User: The target is the PqqD peptide chaperone from Alphaproteobacteria: MTAQAPIGSDSKPRLPRGVRLKYDETRGEWLLLAPERVIKLDSIAVEILKRCDGNAGFDAIVDDLVAQFSAERGRVETDVRALLGELAAKRMVDL
The starting binder is a nanobody: EVQLLESGGGLVQPGGSLRLSCAASGRTFSNHPMGWFRQAPGKGREFVATIRALFGATYYGDSVKGRFTISRDNSKNTAYLQMNSLRAEDTAVYYCAAAEDVAVRGLEPEDYDYWGQGTQVTVSS

The predicted pose of the binder on its target:
Amino acid sequence: MTAQAPIGSDSKPRLPRGVRLKYDETRGEWLLLAPERVIKLDSIAVEILKRCDGNAGFDAIVDDLVAQFSAERGRVETDVRALLGELAAKRMVDL
Amino acid sequence: EVQLLESGGGLVQPGGSLRLSCAASGRTFSNHPMGWFRQAPGKGREFVATIRALFGATYYGDSVKGRFTISRDNSKNTAYLQMNSLRAEDTAVYYCAAAEDVAVRGLEPEDYDYWGQGTQVTVSS
């Protein structure tokens, strides 16, 4: 995977039009739905993407996840960048 | 070309230990889920362990929890499975797998895009 451009602290990630989170009650799993792709999401990925509403800044998203998961901030920041960068490259997140 | 190469299998007595390695080449998997599955004769492929990209979480199948440890060395692009307190029931071909998507759960075979050819582990007295 190619590293994506850095996500600025003032970036406000969002799901673009046509991309949405959906809970599949039949299979008991979360999906990220896009016109040409479906990803079965990890529970932590779901929590990250729920916060990508176009209003919260990147640092605010990371801070909230650190508080919720009692996790090391450096690790959370790195992993959120990796997830959002990869999804942005697939046009499943706008940064 | 992405390849996963398992090593470290062999014959071991009950109660013994083995360390499996899965060397990846063709691309870096340091921020991606990597996992181990196994298949005993006449059975389906069983989840053993995964080390997920997000927050470094590790998960284990119930039958191996407490005895096996998954880890990774990102400088070598390699995942490891340390298997302790081995039992006859652990006899199987062990497969390494890696996922393209960072976000997948990594608990089911369909989450993974790349597979090794397998290494045999035989636990026999």
């Amino acid at each position: 995977m190619t590293a994506q451009a850095p996500i600025g602290s003032d970036s406000k990630p969002r799901l673009p039009r046509g991309v949405r989170l959906k809970y599949d009650e039949t299979r008991g799993e979360w999906l990220l739905l896009a016109p040409e792709r479906v990803i079965k999401l990890d529970s932590i990925a779901v929590e990250i993407l729920k916060r990508c509403d176009g209003n919260a800044g990147f640092d605010a998203i990371v801070d909230d996840l650190v508080a919720q998961f009692s996790a090391e901030r450096g690790r959370v920041e790195t992993d959120v960048r990796a997830l959002l960068g990869e999804l942005a490259a697939k046009r499943m997140v706008d940064l | 070309e992405v390849q996963l190469l398992e090593s470290g299998g062999g014959l071991v007595q009950p109660g013994g230990s083995l360390r499996l390695s899965c060397a990846a080449s063709g691309r870096t998997f340091s921020n991606h889920p990597m996992g181990w599955f196994r298949q005993a004769p006449g059975k389906g492929r069983e989840f053993v362990a995964t080390i997920r990209a997000l927050f470094g979480a590790t998960y284990y199948g119930d039958s191996v929890k407490g005895r096996f440890t998954i880890s990774r060395d990102n400088s070598k692009n390699t995942a490891y499975l340390q298997m302790n307190s081995l039992r006859a029931e652990d006899t199987a071909v062990y497969y390494c797998a890696a996922a393209e998507d960072v976000a997948v759960r990594g608990l089911e075979p369909e989450d993974y895009d790349y597979w090794g050819q397998g290494t045999q582990v035989t636990v026999s007295s």
Where do they meet?

Expert: The site is largely helical, with the target's nonpolar Ile44, Ala45, Ile48, Phe69, Val76 and Leu83 among the charged Arg75, Asp79, Glu86 and Lys90. A strand and loop, Ile39 to Asp42, run alongside. The nanobody approaches mainly with CDR2 and CDR3. Numbering is sequential along each chain, not an antibody scheme. Every structure and outcome here is a computed prediction, not a laboratory measurement.

User: The binder's Leu54, in CDR2, rests against target Ile44, Ala45, Ile48, Asp79 and Leu83. Is Leu54Tyr predicted to undermine what the starting design does well?

Expert: Yes, it undermines it. The mutant has no reliable pose, so its contacts are unknown. A rigid ring with a polar tip may fit this mostly nonpolar pocket poorly.

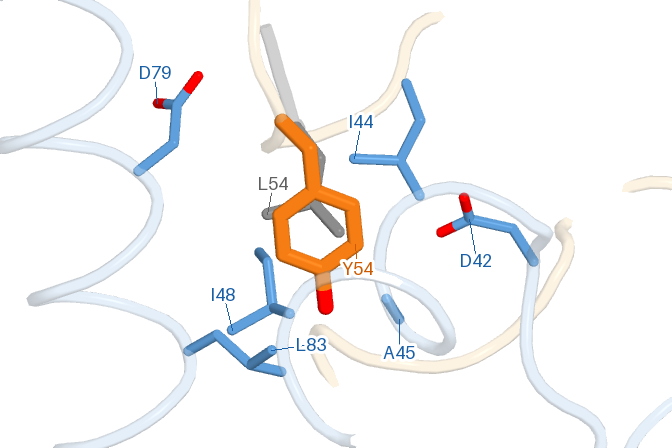
Leu54Tyr near target Ile44, Ala45, Ile48 and Leu83, with the old side chain gray, the new one orange and target residues blue. Each close-up shows one of several predicted models, with close polar atoms joined by dashes; the discussion ignores those that don't recur across predictions.

User: The binder's Phe55 lies against target Ile44, Phe69, Val76 and Asp79, its backbone hydrogen-bonding to Asp79. Val104, in CDR3, grazes target Lys40 and Asp42. Would Phe55Tyr/Val104Lys leave predicted binding unaffected?

Expert: No, it would drop, and the placement becomes uncertain. A buried hydroxyl or a new positive charge near target Lys40 could be responsible; this mutant cannot separate them.

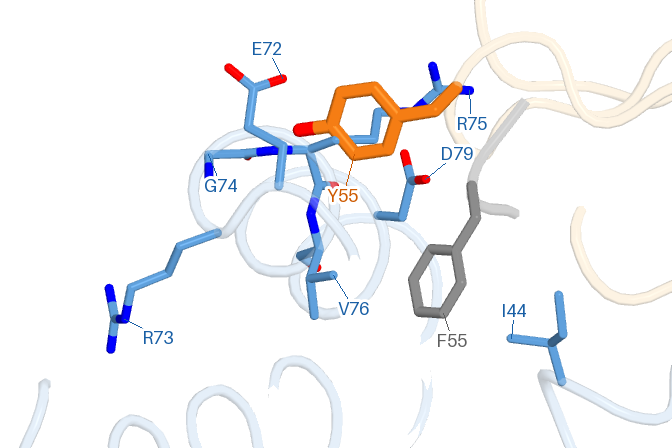
Phe55Tyr, with the mutant laid onto the earlier pose, near target Ile44, Arg75, Val76 and Asp79.

User: Assuming Phe55Gln were built, replacing the ring beside target Phe69, would it beat the starting design?

Expert: Probably not; it is predicted to fall short, with no dependable pose. A flexible amide is likely a poor replacement for a flat, nonpolar face.

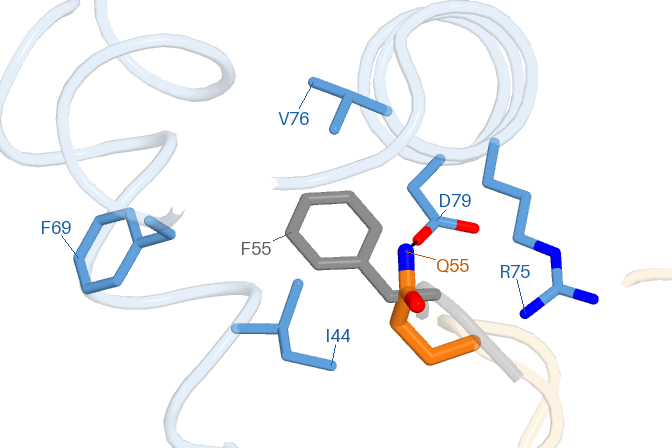
Phe55Gln beside target Ile44, Phe69 and Val76.

User: In CDR3, the binder's Arg105 forms a salt bridge with target Glu29. Say whether Arg105Lys hurts or helps predicted binding.

Expert: It hurts, and no clear docking emerges. Lysine keeps the charge, so arginine's reach or its broad guanidinium group may matter here.

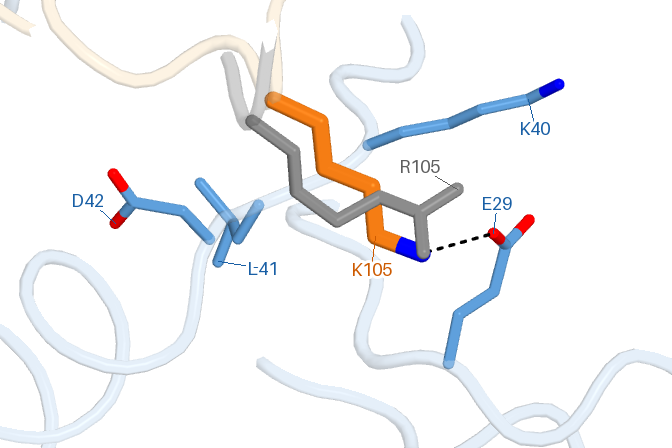
Arg105Lys with target Glu29, Lys40 and Asp42.

User: Any predicted binding penalty from Arg105Tyr, which puts an aromatic ring in place of that partner for Glu29?

Expert: Yes, a penalty, again without a trustworthy pose. Neither charge nor bulk alone seems to replace arginine. The starting design remains the current lead.

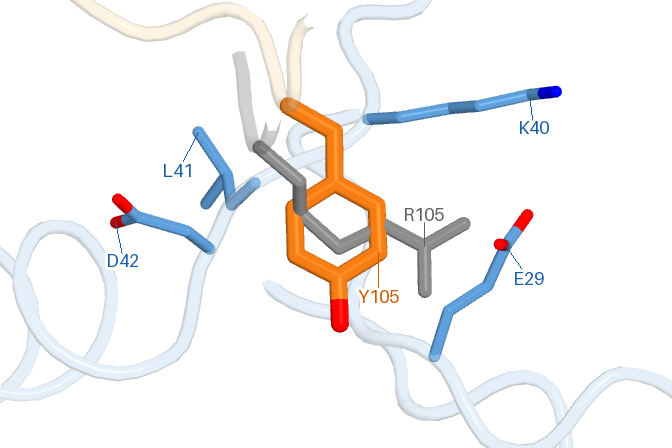
Arg105Tyr with target Glu29, Lys40 and Asp42.

User: The binder's Gly106, also in CDR3, has no consistent contact with the target. Does Gly106Ala undermine the current lead's modelled binding?

Expert: No, it builds on it by a large margin and becomes the current lead. Ala106 makes no lasting contact either, but the binder's Val104 now meets target Ile39, and Arg105 forms a backbone-to-backbone hydrogen bond with target Lys40. The binder's Asn31 leaves target Ala82. Alanine restricts backbone freedom, so it plausibly steadies the loop against the target's strand.

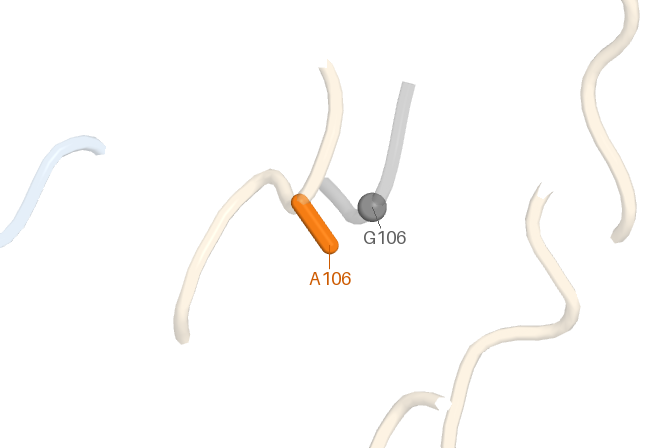
Gly106Ala, with no target residue close enough to be drawn.

User: In that lead's CDR3, Glu108 forms a salt bridge with target Lys40, and Asp111 brushes the same lysine. Is it true that Glu108His/Asp111Gly would leave predicted binding unaffected?

Expert: No, it would drop sharply, leaving no credible pose. Removing both acids probably costs the attraction to Lys40, and glycine may loosen the loop. Neither substitution can be blamed individually.

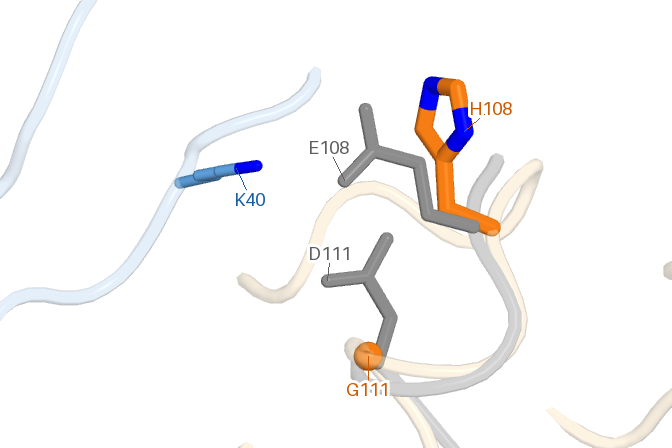
Glu108His/Asp111Gly beside target Lys40.

User: Assuming Leu54Trp were built, changing the leucine nestled among target Ile44, Ala45, Ile48 and Leu83, would it beat the current lead?

Expert: Probably not; its predicted binding falls short. Trp54 keeps most of leucine's partners and hydrogen-bonds to target Asp42, but loses Ala45. The binder's Glu100 also reaches target Lys90, and Asn31 regains Ala82. Added contacts need not mean a better fit: as with tyrosine, the ring may be too bulky to settle in.

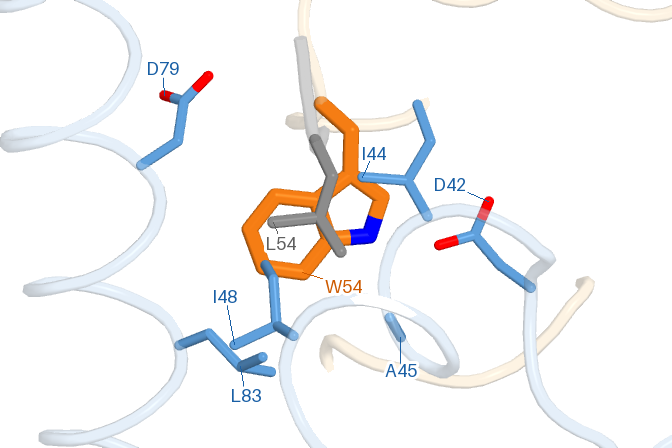
Leu54Trp among target Asp42, Ile44, Ala45, Ile48 and Leu83.

User: The binder's Phe55 still touches target Ile44, Phe69, Val76 and Asp79. Say whether Phe55Val hurts or helps in the predictions.

Expert: It hurts badly, and the pose is unresolved. Valine is nonpolar but probably too short to cover this patch.

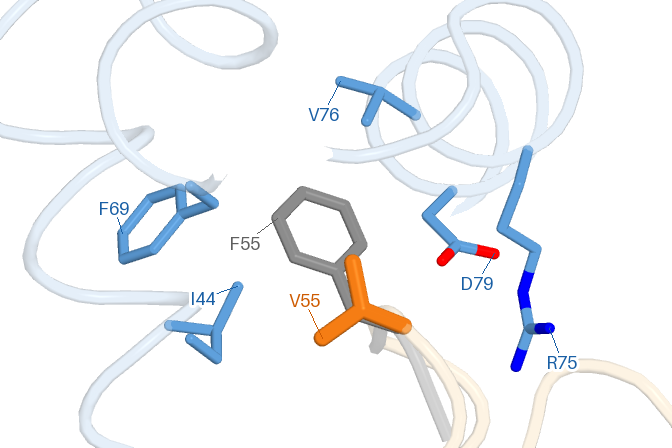
Phe55Val facing target Ile44, Phe69 and Val76.

User: Any predicted penalty from Phe55Asn, at that same patch?

Expert: Yes, a large one, with no convincing placement. Asparagine is both small and polar, so it likely leaves the nonpolar surface poorly covered.

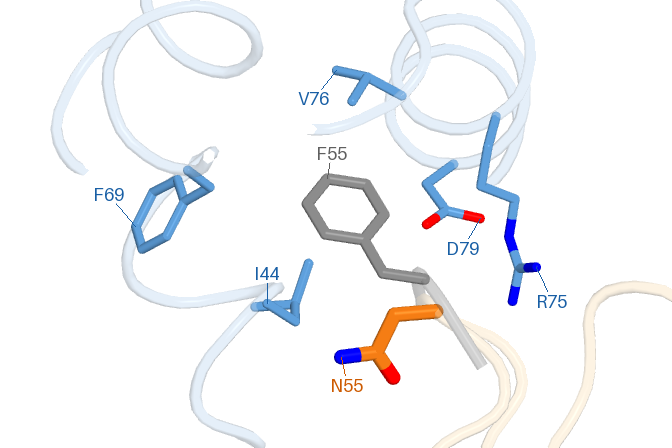
Phe55Asn facing target Ile44, Phe69 and Val76.

User: Does Phe55Tyr by itself, adding a hydroxyl to the ring beside target Phe69, undermine the current lead's predicted binding?

Expert: Yes, severely, and the binder finds no settled pose. The hydroxyl may lack room or a hydrogen-bond partner where phenylalanine sits.

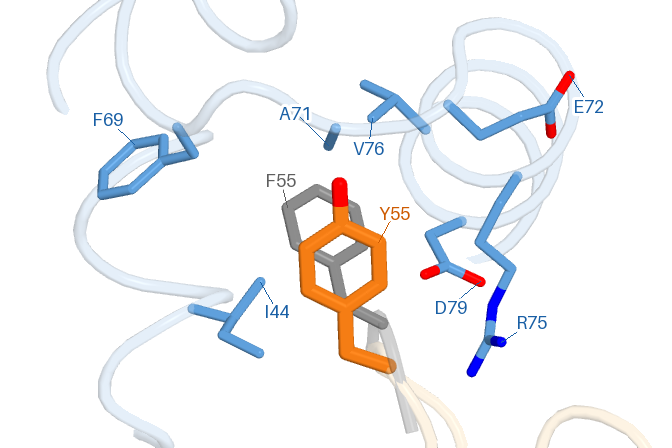
Phe55Tyr near target Ile44, Phe69, Glu72 and Val76.

User: In CDR2, Gly56 only skims target Arg75, and Ala57 skims target Ile44. Would Gly56Asp/Ala57Thr leave computed binding unaffected?

Expert: No, it would rise, and this mutant becomes the current lead. Asp56 lies against Arg75 and forms a salt bridge with it, while Thr57 still only grazes Ile44. The binder's Asn31 returns to target Ala82, and Arg52 loses its salt bridge to target Asp42. The new charge pair is a plausible explanation, but the substitutions are not tested separately.

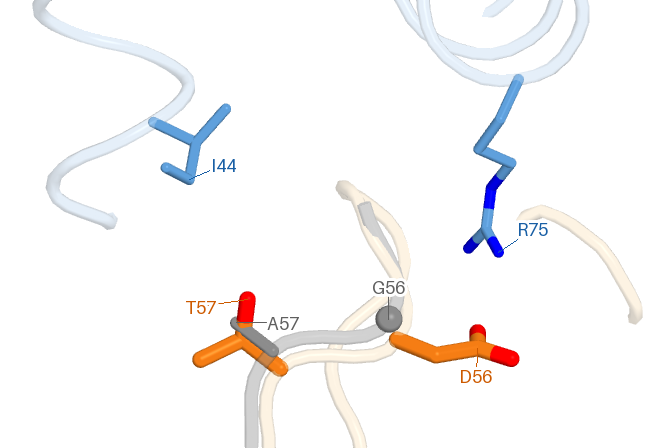
Gly56Asp/Ala57Thr beside target Arg75 and Ile44.

User: Assuming Glu108Trp were built, replacing the binder acid paired with target Lys40, would it beat the current lead?

Expert: Probably not; it is expected to bind less well. Trp108 makes no sustained target contact, so the salt bridge seems to be surrendered for nothing. That fits the earlier loss when both acids change.

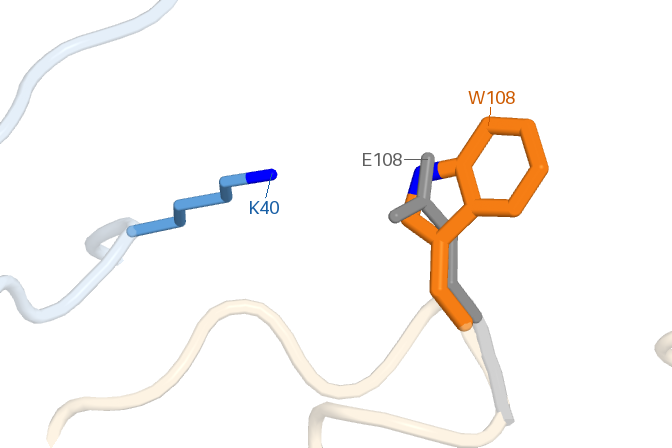
Glu108Trp near target Lys40.

User: The binder's Arg52, in CDR2, now simply leans on target Asp42. Say whether Arg52Gln hurts or helps predicted binding.

Expert: It helps, and is carried forward. Gln52 keeps that contact and adds a hydrogen bond to Asp42. Elsewhere, the binder's Asn31 hydrogen-bonds to target Asp79 and Asp111 forms a salt bridge with target Lys40, while the Val104 contact with target Ile39 and the Arg105 bridge to target Glu29 disappear. A smaller, neutral donor may suit Asp42 better than an arginine no longer paired with it. The Glu29 bridge looks dispensable here, so it may not explain the earlier preference for Arg105.

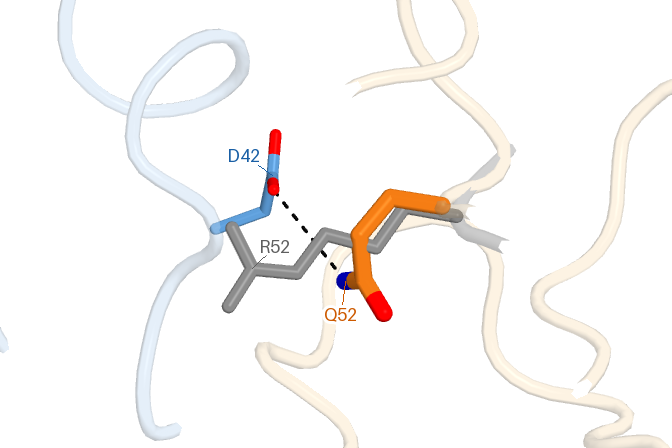
Arg52Gln beside target Asp42.

User: In this lead, Phe55 keeps its contacts with target Ile44, Phe69, Val76 and Asp79. Any predicted penalty from Phe55Tyr in this setting?

Expert: Yes, a penalty, though this time there is a pose to read. Tyr55 keeps the backbone bond to Asp79 but shifts to target Ala71 and Arg75, hydrogen-bonding to the backbone of target Glu72. The binder's Asp101 gains a salt bridge with target Arg37, while Gln52 and Asn31 lose their hydrogen bonds. The hydroxyl apparently finds a partner at the cost of drawing the ring off the nonpolar patch.

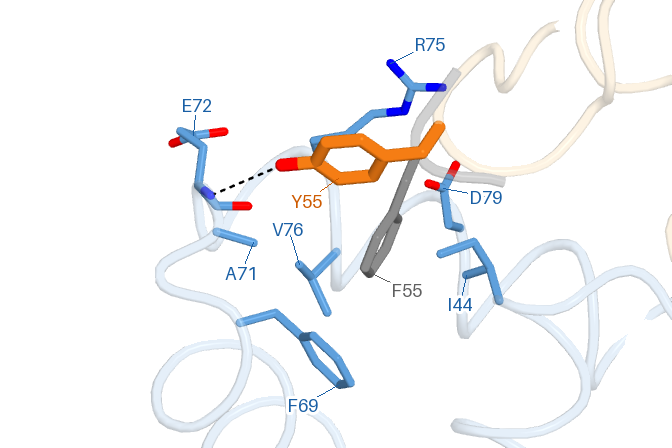
Phe55Tyr among target Ile44, Phe69, Ala71, Glu72 and Arg75.

User: The binder's Asp101, in CDR3, forms a salt bridge with target Lys90 but sits close to target Glu86. Does Asp101Ser undermine the current lead's predicted binding?

Expert: No, it builds on it and takes over as the current lead. Ser101 hydrogen-bonds to Glu86, as does the backbone of the binder's Ala103. Val102 no longer rests against Glu86, and Asn31 loses target Asp79 and Ala82. Trading repulsion between two acids for hydrogen bonds probably outweighs the lost salt bridge.

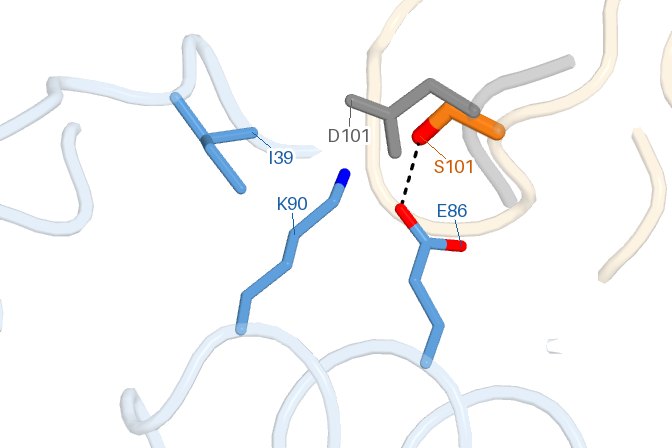
Asp101Ser near target Glu86 and Lys90.

User: Is it true that Phe55Glu, replacing the ring that touches target Ile44, Phe69, Val76 and Asp79, would leave predicted binding unaffected?

Expert: No, it would fall steeply, with no well-defined pose. A carboxylate is likely costly to bury among nonpolar residues, especially beside the acidic Asp79.

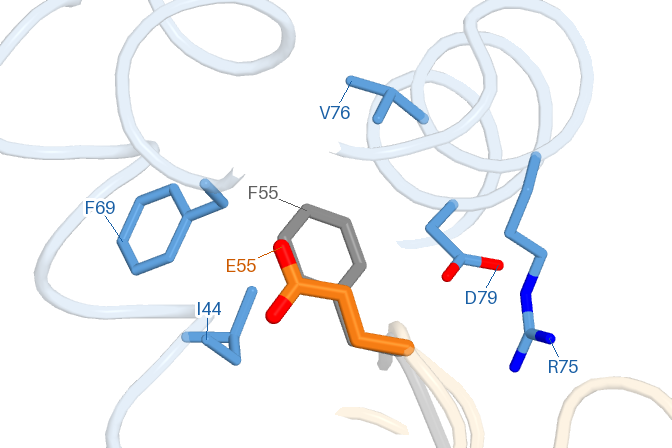
Phe55Glu, with the mutant laid onto the earlier pose, near target Ile44, Phe69, Val76 and Asp79.

User: The binder's Gln52 hydrogen-bonds to target Asp42. Assuming Gln52Ser were built, would it beat the current lead?

Expert: Probably not; they are predicted to be about even, so Gln52 stays. Ser52 keeps the hydrogen bond, the binder's Tyr59 and Leu54 also reach Asp42, and Val102 settles back against target Glu86. Either neutral donor seems adequate.

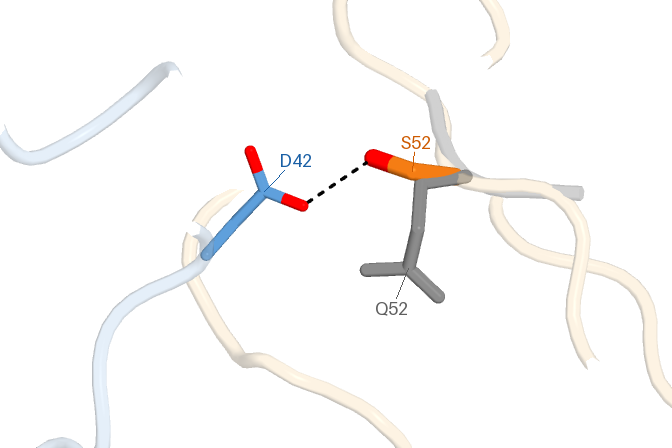
Gln52Ser beside target Asp42.

User: Which design comes out best overall?

Expert: The one carrying Arg52Gln/Gly56Asp/Ala57Thr/Asp101Ser/Gly106Ala, which has a confidently modelled interface and is predicted to bind far better than the start. Its sequence is: EVQLLESGGGLVQPGGSLRLSCAASGRTFSNHPMGWFRQAPGKGREFVATIQALFDTTYYGDSVKGRFTISRDNSKNTAYLQMNSLRAEDTAVYYCAAAESVAVRALEPEDYDYWGQGTQVTVSS

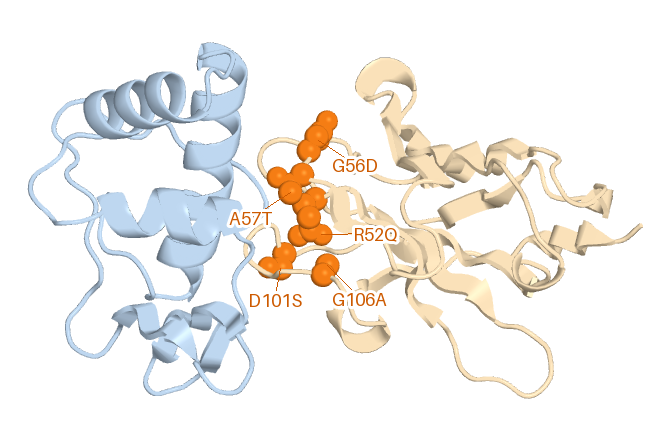
The whole final complex, with the target pale blue, the binder pale orange and side chains that differ from the start as orange spheres.

User: What does this target want from a binder?

Expert: The predictions favor a closely fitted nonpolar core in CDR2: the binder's Leu54 against target Ile44, Ala45 and Leu83, and Phe55 against target Ile44, Phe69 and Val76. They disfavor large rings at 54 and every alternative tried at 55, whether smaller, polar, charged or just one hydroxyl larger.

Around that core, they favor polar groups matched to their neighbors: a neutral donor, glutamine or serine, at binder position 52 for target Asp42, and serine at 101 rather than an acid crowding target Glu86. Asp56 facing target Arg75 also looks useful, though it is only seen together with Thr57.

In CDR3, the binder's Val102 covers target Ala82 and Leu83, while the backbones of Ala103 and Arg105 pair with target Asp42 and Lys40. The predictions favor alanine over glycine at 106, probably to hold that shape, along with keeping Arg105 and Glu108, even though neither holds a steady salt bridge in the final model. They give no reason to add bulk or chase extra contacts at the expense of the core's fit.